# Nanobody changes at the surface of an RNase NYN domain

The binder covered a surface of strands, loops and helical segments on an RNase NYN domain-containing protein from an Anaerolineae bacterium. There, hydrophobic side chains lay alongside charged residues and exposed backbone.

Target sequence: MWRAWRRCVISSPSDKAQASRRSRSFSIVVDGSNVAYEERTAEGKPRLENLYLAMEALHKQYDRVIVIIDAALHHQIDHPQELEDLLQREVVIQAPAETEADYFILETADQLGADVLSNDTFRQYHTHWPWIEDRRIPYMIVDDRFIIYRPAQAHSRMGHGQAQPAGG

Starting nanobody (VHH) sequence: EVQLVESGGGLVQAGESLRLSCAASGSIEDYLLVGWYRQPPGKQREGVAAILGKSTPFYAESVKGRFAISKANAKNTVYLQMNSLRPEDTAVYYCKVTAPGEGYWGQGTQVTVSS

Here is the predicted structure of the unmutated complex.
């Protein structure tokens, strides 16, 4: 009687946390310019290979990988024709030239309930999208290894999916 | 906010060892991707070693078997043990610690290896 009452009052939170994490964890939006600049060529150019390494690593952990680049990257990258081919085939998406790429990346991730891959903390957007603190996935590159840490995600939050004006 | 201070760099002869330390001003237990980058003179920054999660290490092939990364949570410190140093290991070494909402870099420490 006494022990049965305690079991009735105390429940395990882990099952609910697991279900919430699975519902949100299948998609990721890649800050493609941030990734391309993480390691540069000897000439100081951003590397297209970094995008391939990211996509290969992320497809092992995500069902949907969306790569977004800013408008300037294809003028600066080490293999501009190959990047243009990826853009034409819609493997990579370019943010509109009139739009801040960070805003476009974060708005896309917000609408999809996706994680964001970037080493930018996006601090200026934390008030608008508090989920960044939980859903921004950092990475490191060591040789040809693209290393991400995908922690257990927090439980679902109420603030997802809210439209925000462009940040300052 | 966490400040990172690297130390332990210096001038050594080839074949000698150094131990780099990256002391954090606060707890690093929750930063589950940590590592070391280096920038050789006149070259671009490159990743050297990382720890994923509790203790899973990754190394650049050029340092594998010679360098060892470790993380001491009780001391809020990340280490890089560098053995059998070579002139091509000459660089400014930077530590990095990161979590989903945060990321911090150290200011760098110079390592110079003479032949």
């Amino acid at each position: 009687m006494w022990r049965a009452w305690r079991r009735c009052v105390i429940s395990s939170p882990s099952d609910k946390a697991q279900a919430s994490r699975r519902s949100r964890s299948f998609s990721i939006v890649v800050d493609g310019s941030n990734v391309a600049y993480e390691e540069r060529t000897a000439e100081g150019k951003p590397r297209l290979e970094n995008l391939y390494l990211a996509m290969e690593a992320l497809h092992k952990q995500y069902d949907r990988v969306i790569v977004i680049i800013d408008a300037a990257l294809h003028h600066q990258i080490d293999h501009p024709q190959e990047l243009e081919d990826l853009l034409q085939r819609e493997v990579v998406i370019q943010a509109p030239a009139e739009t801040e790429a960070d805003y476009f990346i974060l708005e896309t991730a917000d609408q999809l309930g996706a994680d964001v891959l970037s080493n930018d903390t996006f601090r200026q957007y934390h008030t608008h999208w508090p989920w960044i603190e939980d859903r921004r996935i950092p990475y490191m590159i060591v040789d040809d290894r693209f290393i991400i840490y995908r922690p257990a995600q927090a439980h679902s939050r109420m603030g997802h999916g809210q439209a925000q004006p462009a940040g300052g | 906010e966490v400040q990172l201070v690297e130390s332990g760099g210096g001038l050594v002869q080839a074949g000698e060892s150094l131990r780099l330390s990256c002391a954090a001003s606060g707890s690093i237990e929750d930063y589950l991707l940590v590592g070391w980058y280096r920038q050789p003179p006149g070259k671009q920054r490159e990743g050297v070693a990382a720890i994923l999660g509790k203790s899973t290490p990754f190394y650049a092939e050029s340092v594998k078997g010679r360098f060892a990364i470790s993380k001491a949570n009780a001391k809020n410190t990340v280490y890089l043990q560098m053995n059998s140093l070579r002139p091509e290991d000459t660089a400014v070494y930077y530590c990095k610690v990161t979590a989903p909402g945060e990321g911090y870099w150290g200011q760098g420490t110079q390592v110079t290896v003479s032949s």

Numbering was sequential along each chain, without an antibody scheme. All structures and outcomes were computed, and none was checked by experiment. Each mutant was built from, and compared with, the best design so far, called the current lead. Changes always refer to binder residues.

## 1. Mutant P100->N

P100->N, in CDR3, sharply decreased predicted affinity. Proline had packed against target D134 and hydrogen-bonded through its backbone to target R136, whereas the mutant could not be placed reliably. In this sequence, the rigid ring may have helped steady the loop. The starting design remained the current lead.

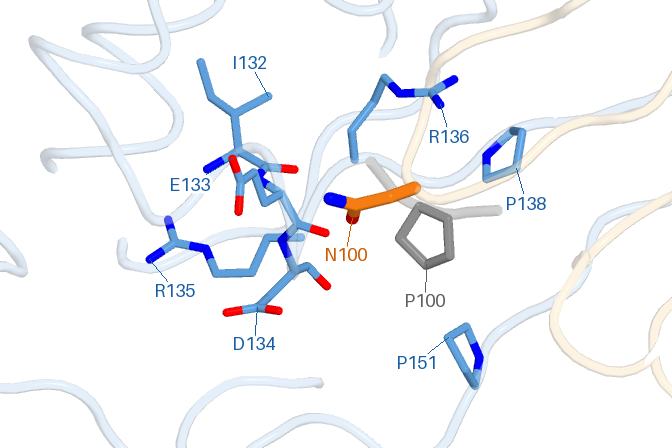
P100->N laid onto the earlier pose near target D134 and R136, with the old side chain gray, the new one orange and target residues blue. Each close-up shows one of several predicted models, with close polar atoms joined by dashes; the description keeps to bonds found in a majority of the models.

## 2. Mutant P100->A, Y104->S

With P100->A and Y104->S, both in CDR3, the modelled interaction got much weaker. No dependable pose emerged, and the pair was dropped. Alanine removed the ring beside target D134, while Y104 had made no consistent target contact. Either substitution could have disturbed the loop.

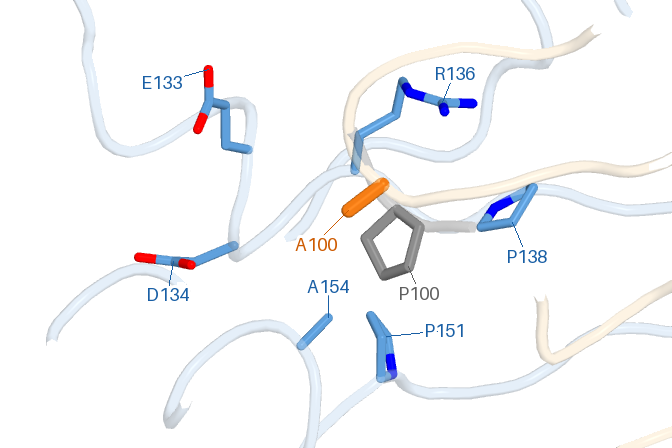
P100->A near target D134, R136 and P138.

## 3. Mutant K54->D, A99->S

K54->D in CDR2 and A99->S in CDR3 together improved predicted binding. Neither lysine nor aspartate at 54 touched the target consistently, and serine kept alanine's backbone hydrogen bond to target R136. Binder L33 lost its packing on target I147. These contacts did not explain the gain, but both changes entered the current lead.

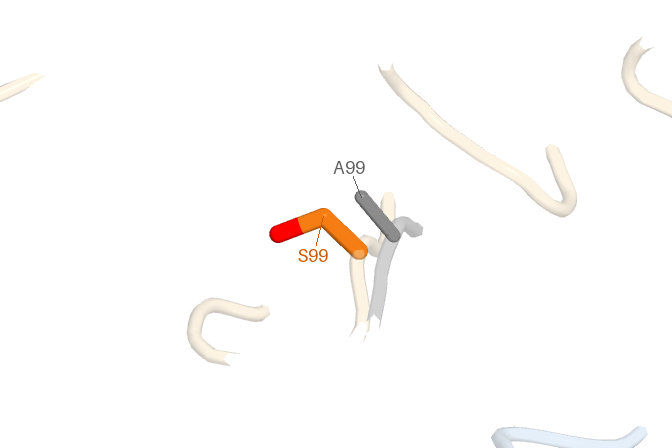
A99->S, with no target residue close enough to be drawn.

## 4. Mutant L32->F

Predicted affinity increased with L32->F in CDR1. Phenylalanine packed against target Y149 and P151, as leucine had in the current lead. Its broad, flat face probably fitted the tyrosine and proline rings better than a branched chain did. F32 was carried forward.

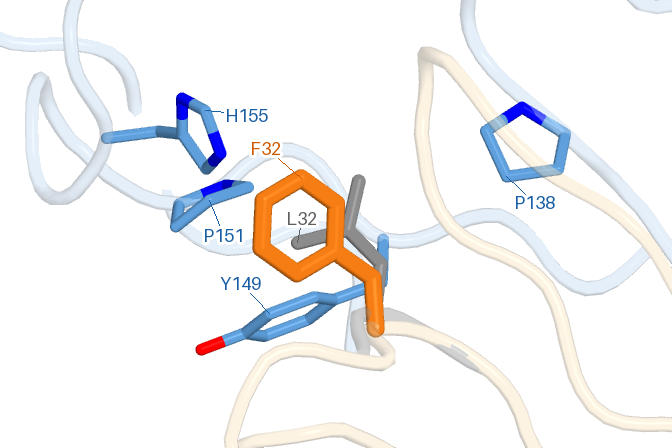
L32->F beside target Y149 and P151.

## 5. Mutant F32->Y, L52->I

Combining F32->Y in CDR1 with L52->I in CDR2 was computed to be unfavorable. The more polar tyrosine kept target Y149 but lost P151. Isoleucine retained leucine's packing on target I147 and Y149 and added I148. Elsewhere, binder A50 gained target M140, and binder D54 lost a contact with Y149 that it had acquired in the current lead. Poorer packing around Y149 and P151 may have been responsible, and neither change was kept.

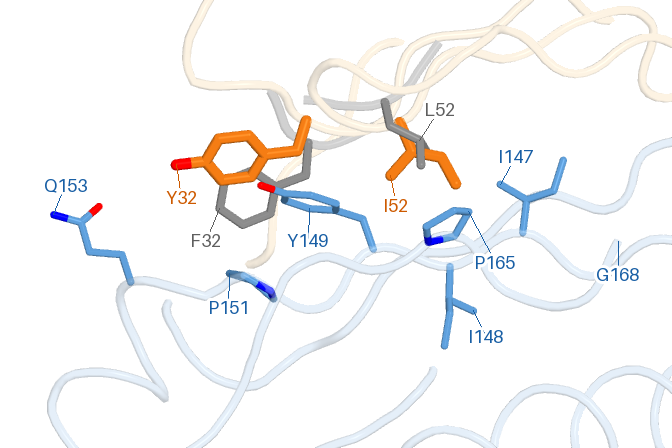
L52->I and F32->Y near target I147, I148, Y149 and P151.

## 6. Mutant P100->N

P100->N, now made in the current lead carrying F32, D54 and S99, greatly reduced predicted binding. Proline had still rested on target D134, with its backbone bonded to target R136, and the mutant lacked a trustworthy pose. The changes acquired so far evidently did not compensate, so proline stayed.

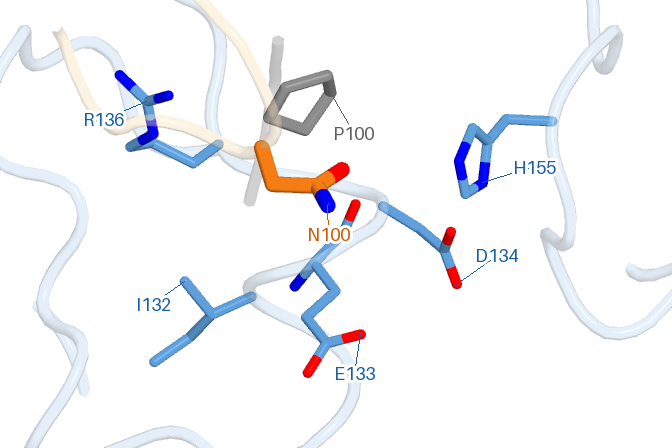
P100->N laid onto the earlier pose near target E133, D134 and R136.

## 7. Mutant F58->E

F58->E, in CDR2, was expected to reduce affinity substantially. Like phenylalanine, glutamate touched target I147, and it added a salt bridge to target R145. Binder K96 also paired with target E38 and binder A50 reached M140, while binder D54 left Y149. Exposed salt bridges often yield little because water competes for the charges, and these probably could not replace an aromatic ring over I147. F58 was retained.

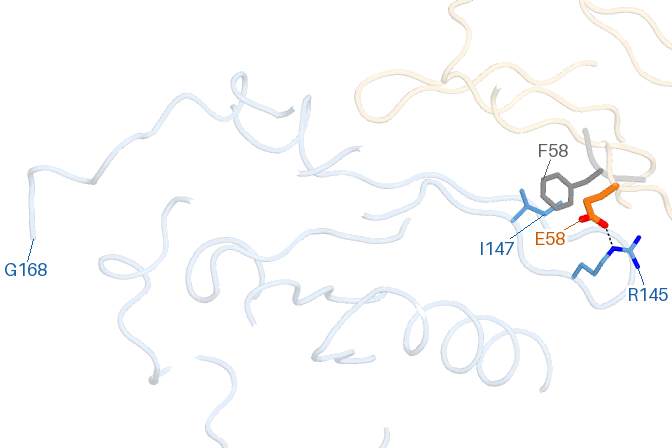
F58->E beside target R145 and I147.

## 8. Mutant L33->I, F58->I

The modelled interaction became far weaker with L33->I in CDR1 and F58->I. I33 added target P138 to leucine's contacts with Y139 and M140, and I58 touched target V142 as well as I147. Binder D54 again lost Y149. The stiffer, beta-branched side chains may have fitted poorly despite their wider reach, although their separate effects were unknown. Both were discarded.

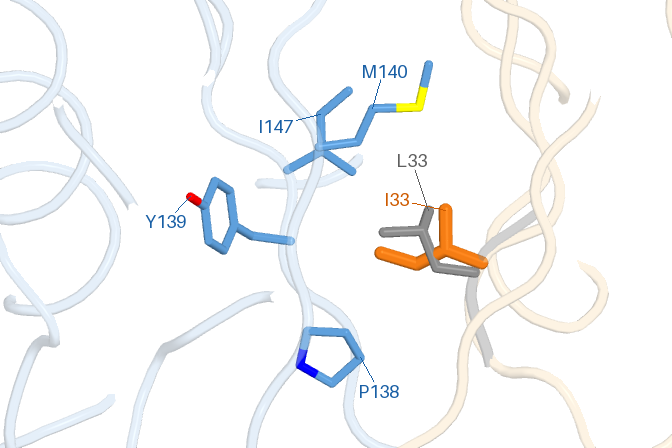
L33->I near target P138, Y139 and M140.

## 9. Mutant Y59->A, G101->P

Y59->A in CDR2 with G101->P in CDR3 caused a large decrease in predicted affinity. Y59 had made a backbone hydrogen bond to target R145, and G101 had only grazed target residues including T121, H126, E133 and R136. The mutant had no reliable placement and was set aside. Proline may have forbidden a backbone shape open to glycine, or removing the tyrosine ring may have loosened CDR2.

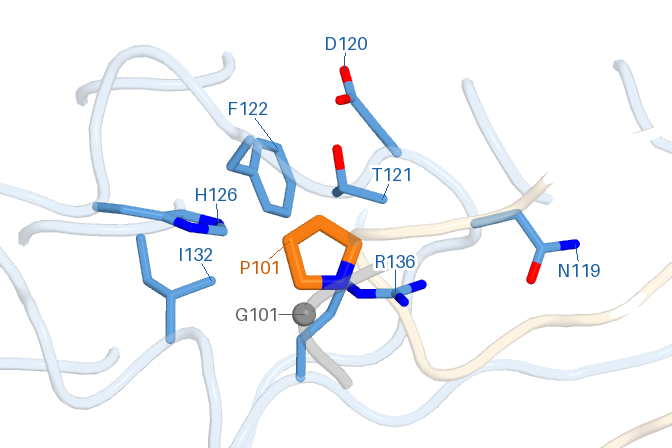
G101->P laid onto the earlier pose near target T121, H126 and R136.

## 10. Mutant D54->I, F58->S

The CDR2 pair D54->I and F58->S was computed to be strongly unfavorable. D54 had lain against target Y149 and F58 against target I147, but the mutant's position was uncertain. A small, polar serine would cover I147 poorly, although isoleucine at 54 could also have contributed. The current lead stood.

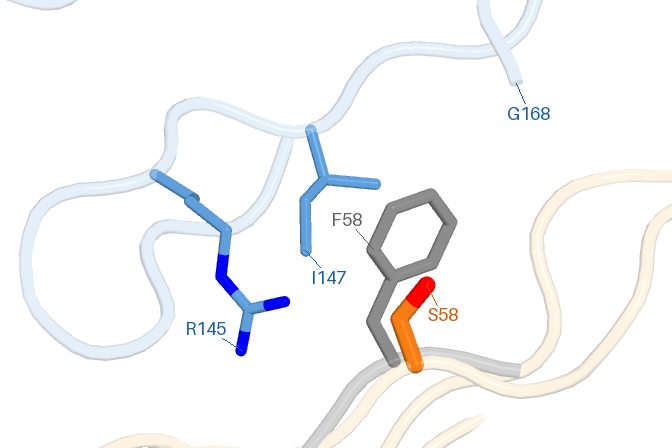
F58->S laid onto the earlier pose near target R145 and I147.

## 11. Mutant F32->G, P100->I

Predicted binding was reduced by F32->G with P100->I. Glycine lost target P151 and scarcely reached Y149. Isoleucine spread from target D134 across R135, R136, I137 and P151, but lacked proline's backbone bond to R136. Binder L52 and D54 both left Y149, while binder L33, Q44 and A50 gained target Y149, G44 and M140, respectively. The new packing apparently did not offset the losses, and the pair was not adopted.

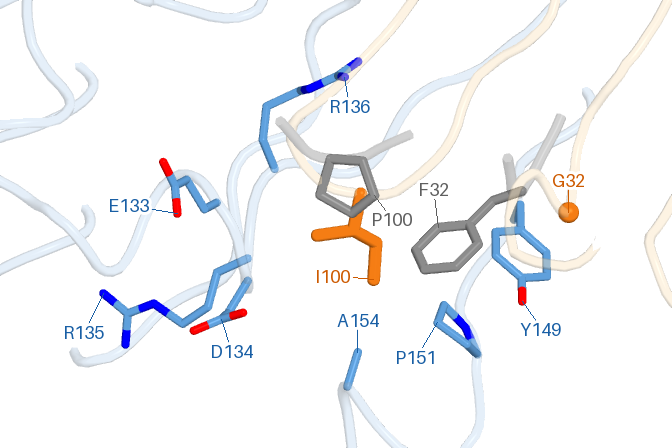
P100->I and F32->G near target D134, R136, Y149 and P151.

## 12. Mutant T98->Q, P100->N

T98->Q with P100->N, both in CDR3, was expected to enhance affinity. Threonine had simply packed on target P138. The longer glutamine kept that contact and hydrogen-bonded to target N119, R136 and the backbone of Y139. Asparagine preserved proline's contacts with D134 and R136 and added a hydrogen bond to the R136 backbone. Binder L33 gained P138, and binder Q44 gained target G44.

P100->N alone had been strongly unfavorable in the same background (mutant 6), so Q98 made the difference, plausibly by anchoring a loop no longer stiffened by proline. T98->Q was not tried alone. This mutant became the current lead.

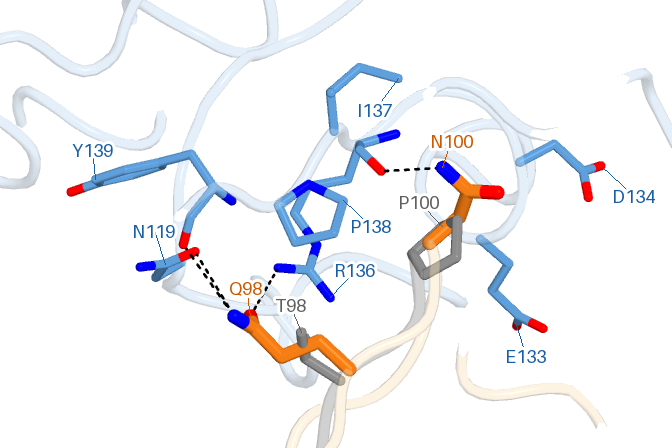
P100->N and T98->Q near target N119, D134, R136, P138 and Y139.

## 13. Mutant S99->E

S99->E sharply decreased predicted affinity. Serine had engaged target R136 only through its backbone, so the contacts did not explain why the mutant lacked a credible pose. Alanine and serine had both been accommodated, suggesting that a long, charged side chain disturbed CDR3. S99 was kept.

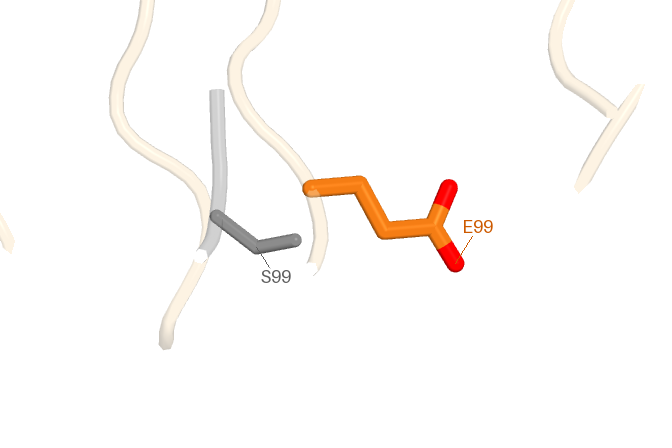
S99->E laid onto the earlier pose, with no target residue close enough to be drawn.

## 14. Mutant Q98->S

After Q98->S, the modelled interaction got much weaker. No convincing pose remained. Serine was probably too short to reproduce glutamine's bonds to target N119, R136 and Y139 or its packing on P138, consistent with an anchoring role for Q98. Glutamine was retained.

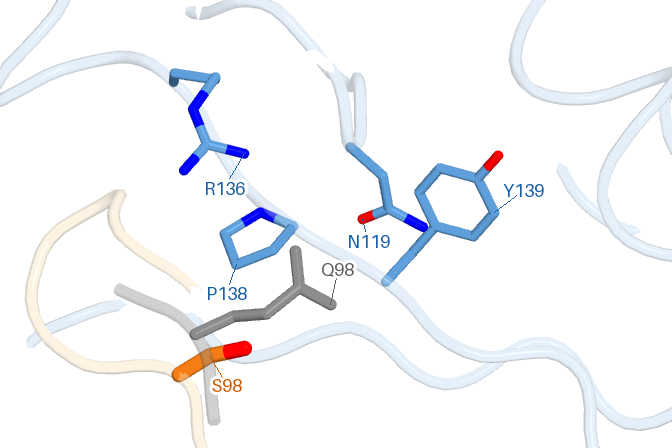
Q98->S near target N119, R136, P138 and Y139.

## 15. Mutant L33->M, Y59->F

L33->M with Y59->F greatly reduced predicted binding. Methionine extended leucine's packing on target P138, Y139 and M140 to I147 and Y149. F59 lost the backbone bond to target R145 and merely brushed V142. The binder shifted: its Y37 lost target E38 and M140, both now contacted by its K96, and its Q98 lost the bond to R136. Binder K64 also approached the like-charged R145. This rearrangement probably outweighed the added packing, and neither change was kept.

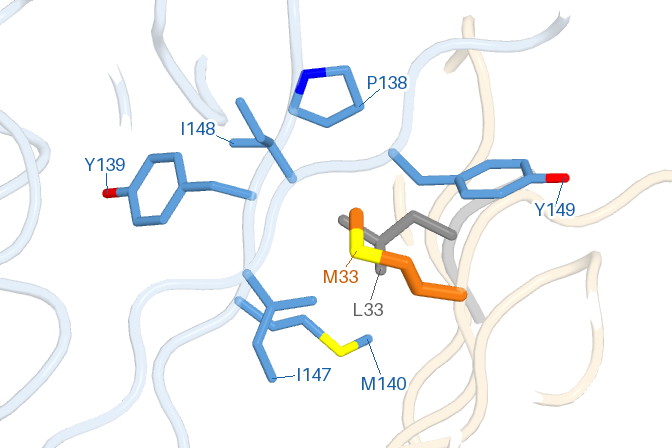
L33->M near target Y139, M140, I147 and Y149.

## The final design

Mutant 12 was the best overall, carrying L32->F, K54->D, T98->Q, A99->S and P100->N. Its interface was modelled with confidence, and its predicted affinity was far higher than that of the starting design.

Final sequence: EVQLVESGGGLVQAGESLRLSCAASGSIEDYFLVGWYRQPPGKQREGVAAILGDSTPFYAESVKGRFAISKANAKNTVYLQMNSLRPEDTAVYYCKVQSNGEGYWGQGTQVTVSS

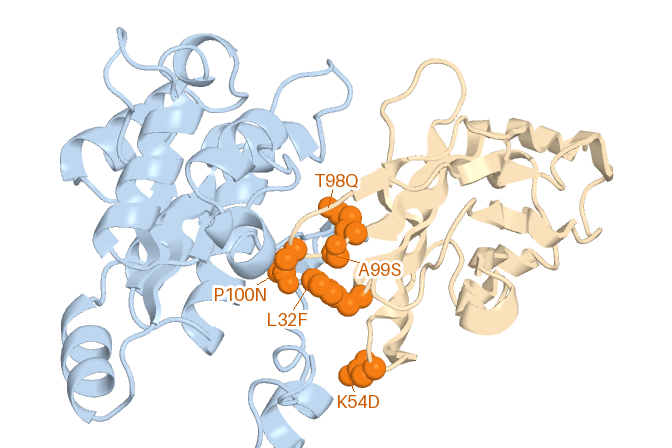
The final complex, with the target pale blue, the binder pale orange and the side chains that differ from the start as orange spheres.

## What the predictions favored

The predictions favored a CDR3 hydrogen-bonded along target E133 to Y139, centered on R136. This called for a long, neutral amide at binder position 98, a small residue at 99 and probably glycine at 101. Position 100 suited proline alongside T98, or asparagine when Q98 was present.

On the neighboring hydrophobic surface, they favored phenylalanine at binder 32 against target P138, Y149 and P151, and at 58 against I147. Binder L33, L52, D54 and Y59 completed this region, although they were only changed in pairs. Binder framework residues Y37, Q44, G47 and E61, never varied, held target E38 to R40, G44, M140 and D143.

The changes to avoid were shortening Q98, placing glutamate at 99, introducing N100 without Q98, and trading the F58 ring for a salt bridge. Additional contacts did not reliably improve predicted binding when existing packing or hydrogen bonds were lost.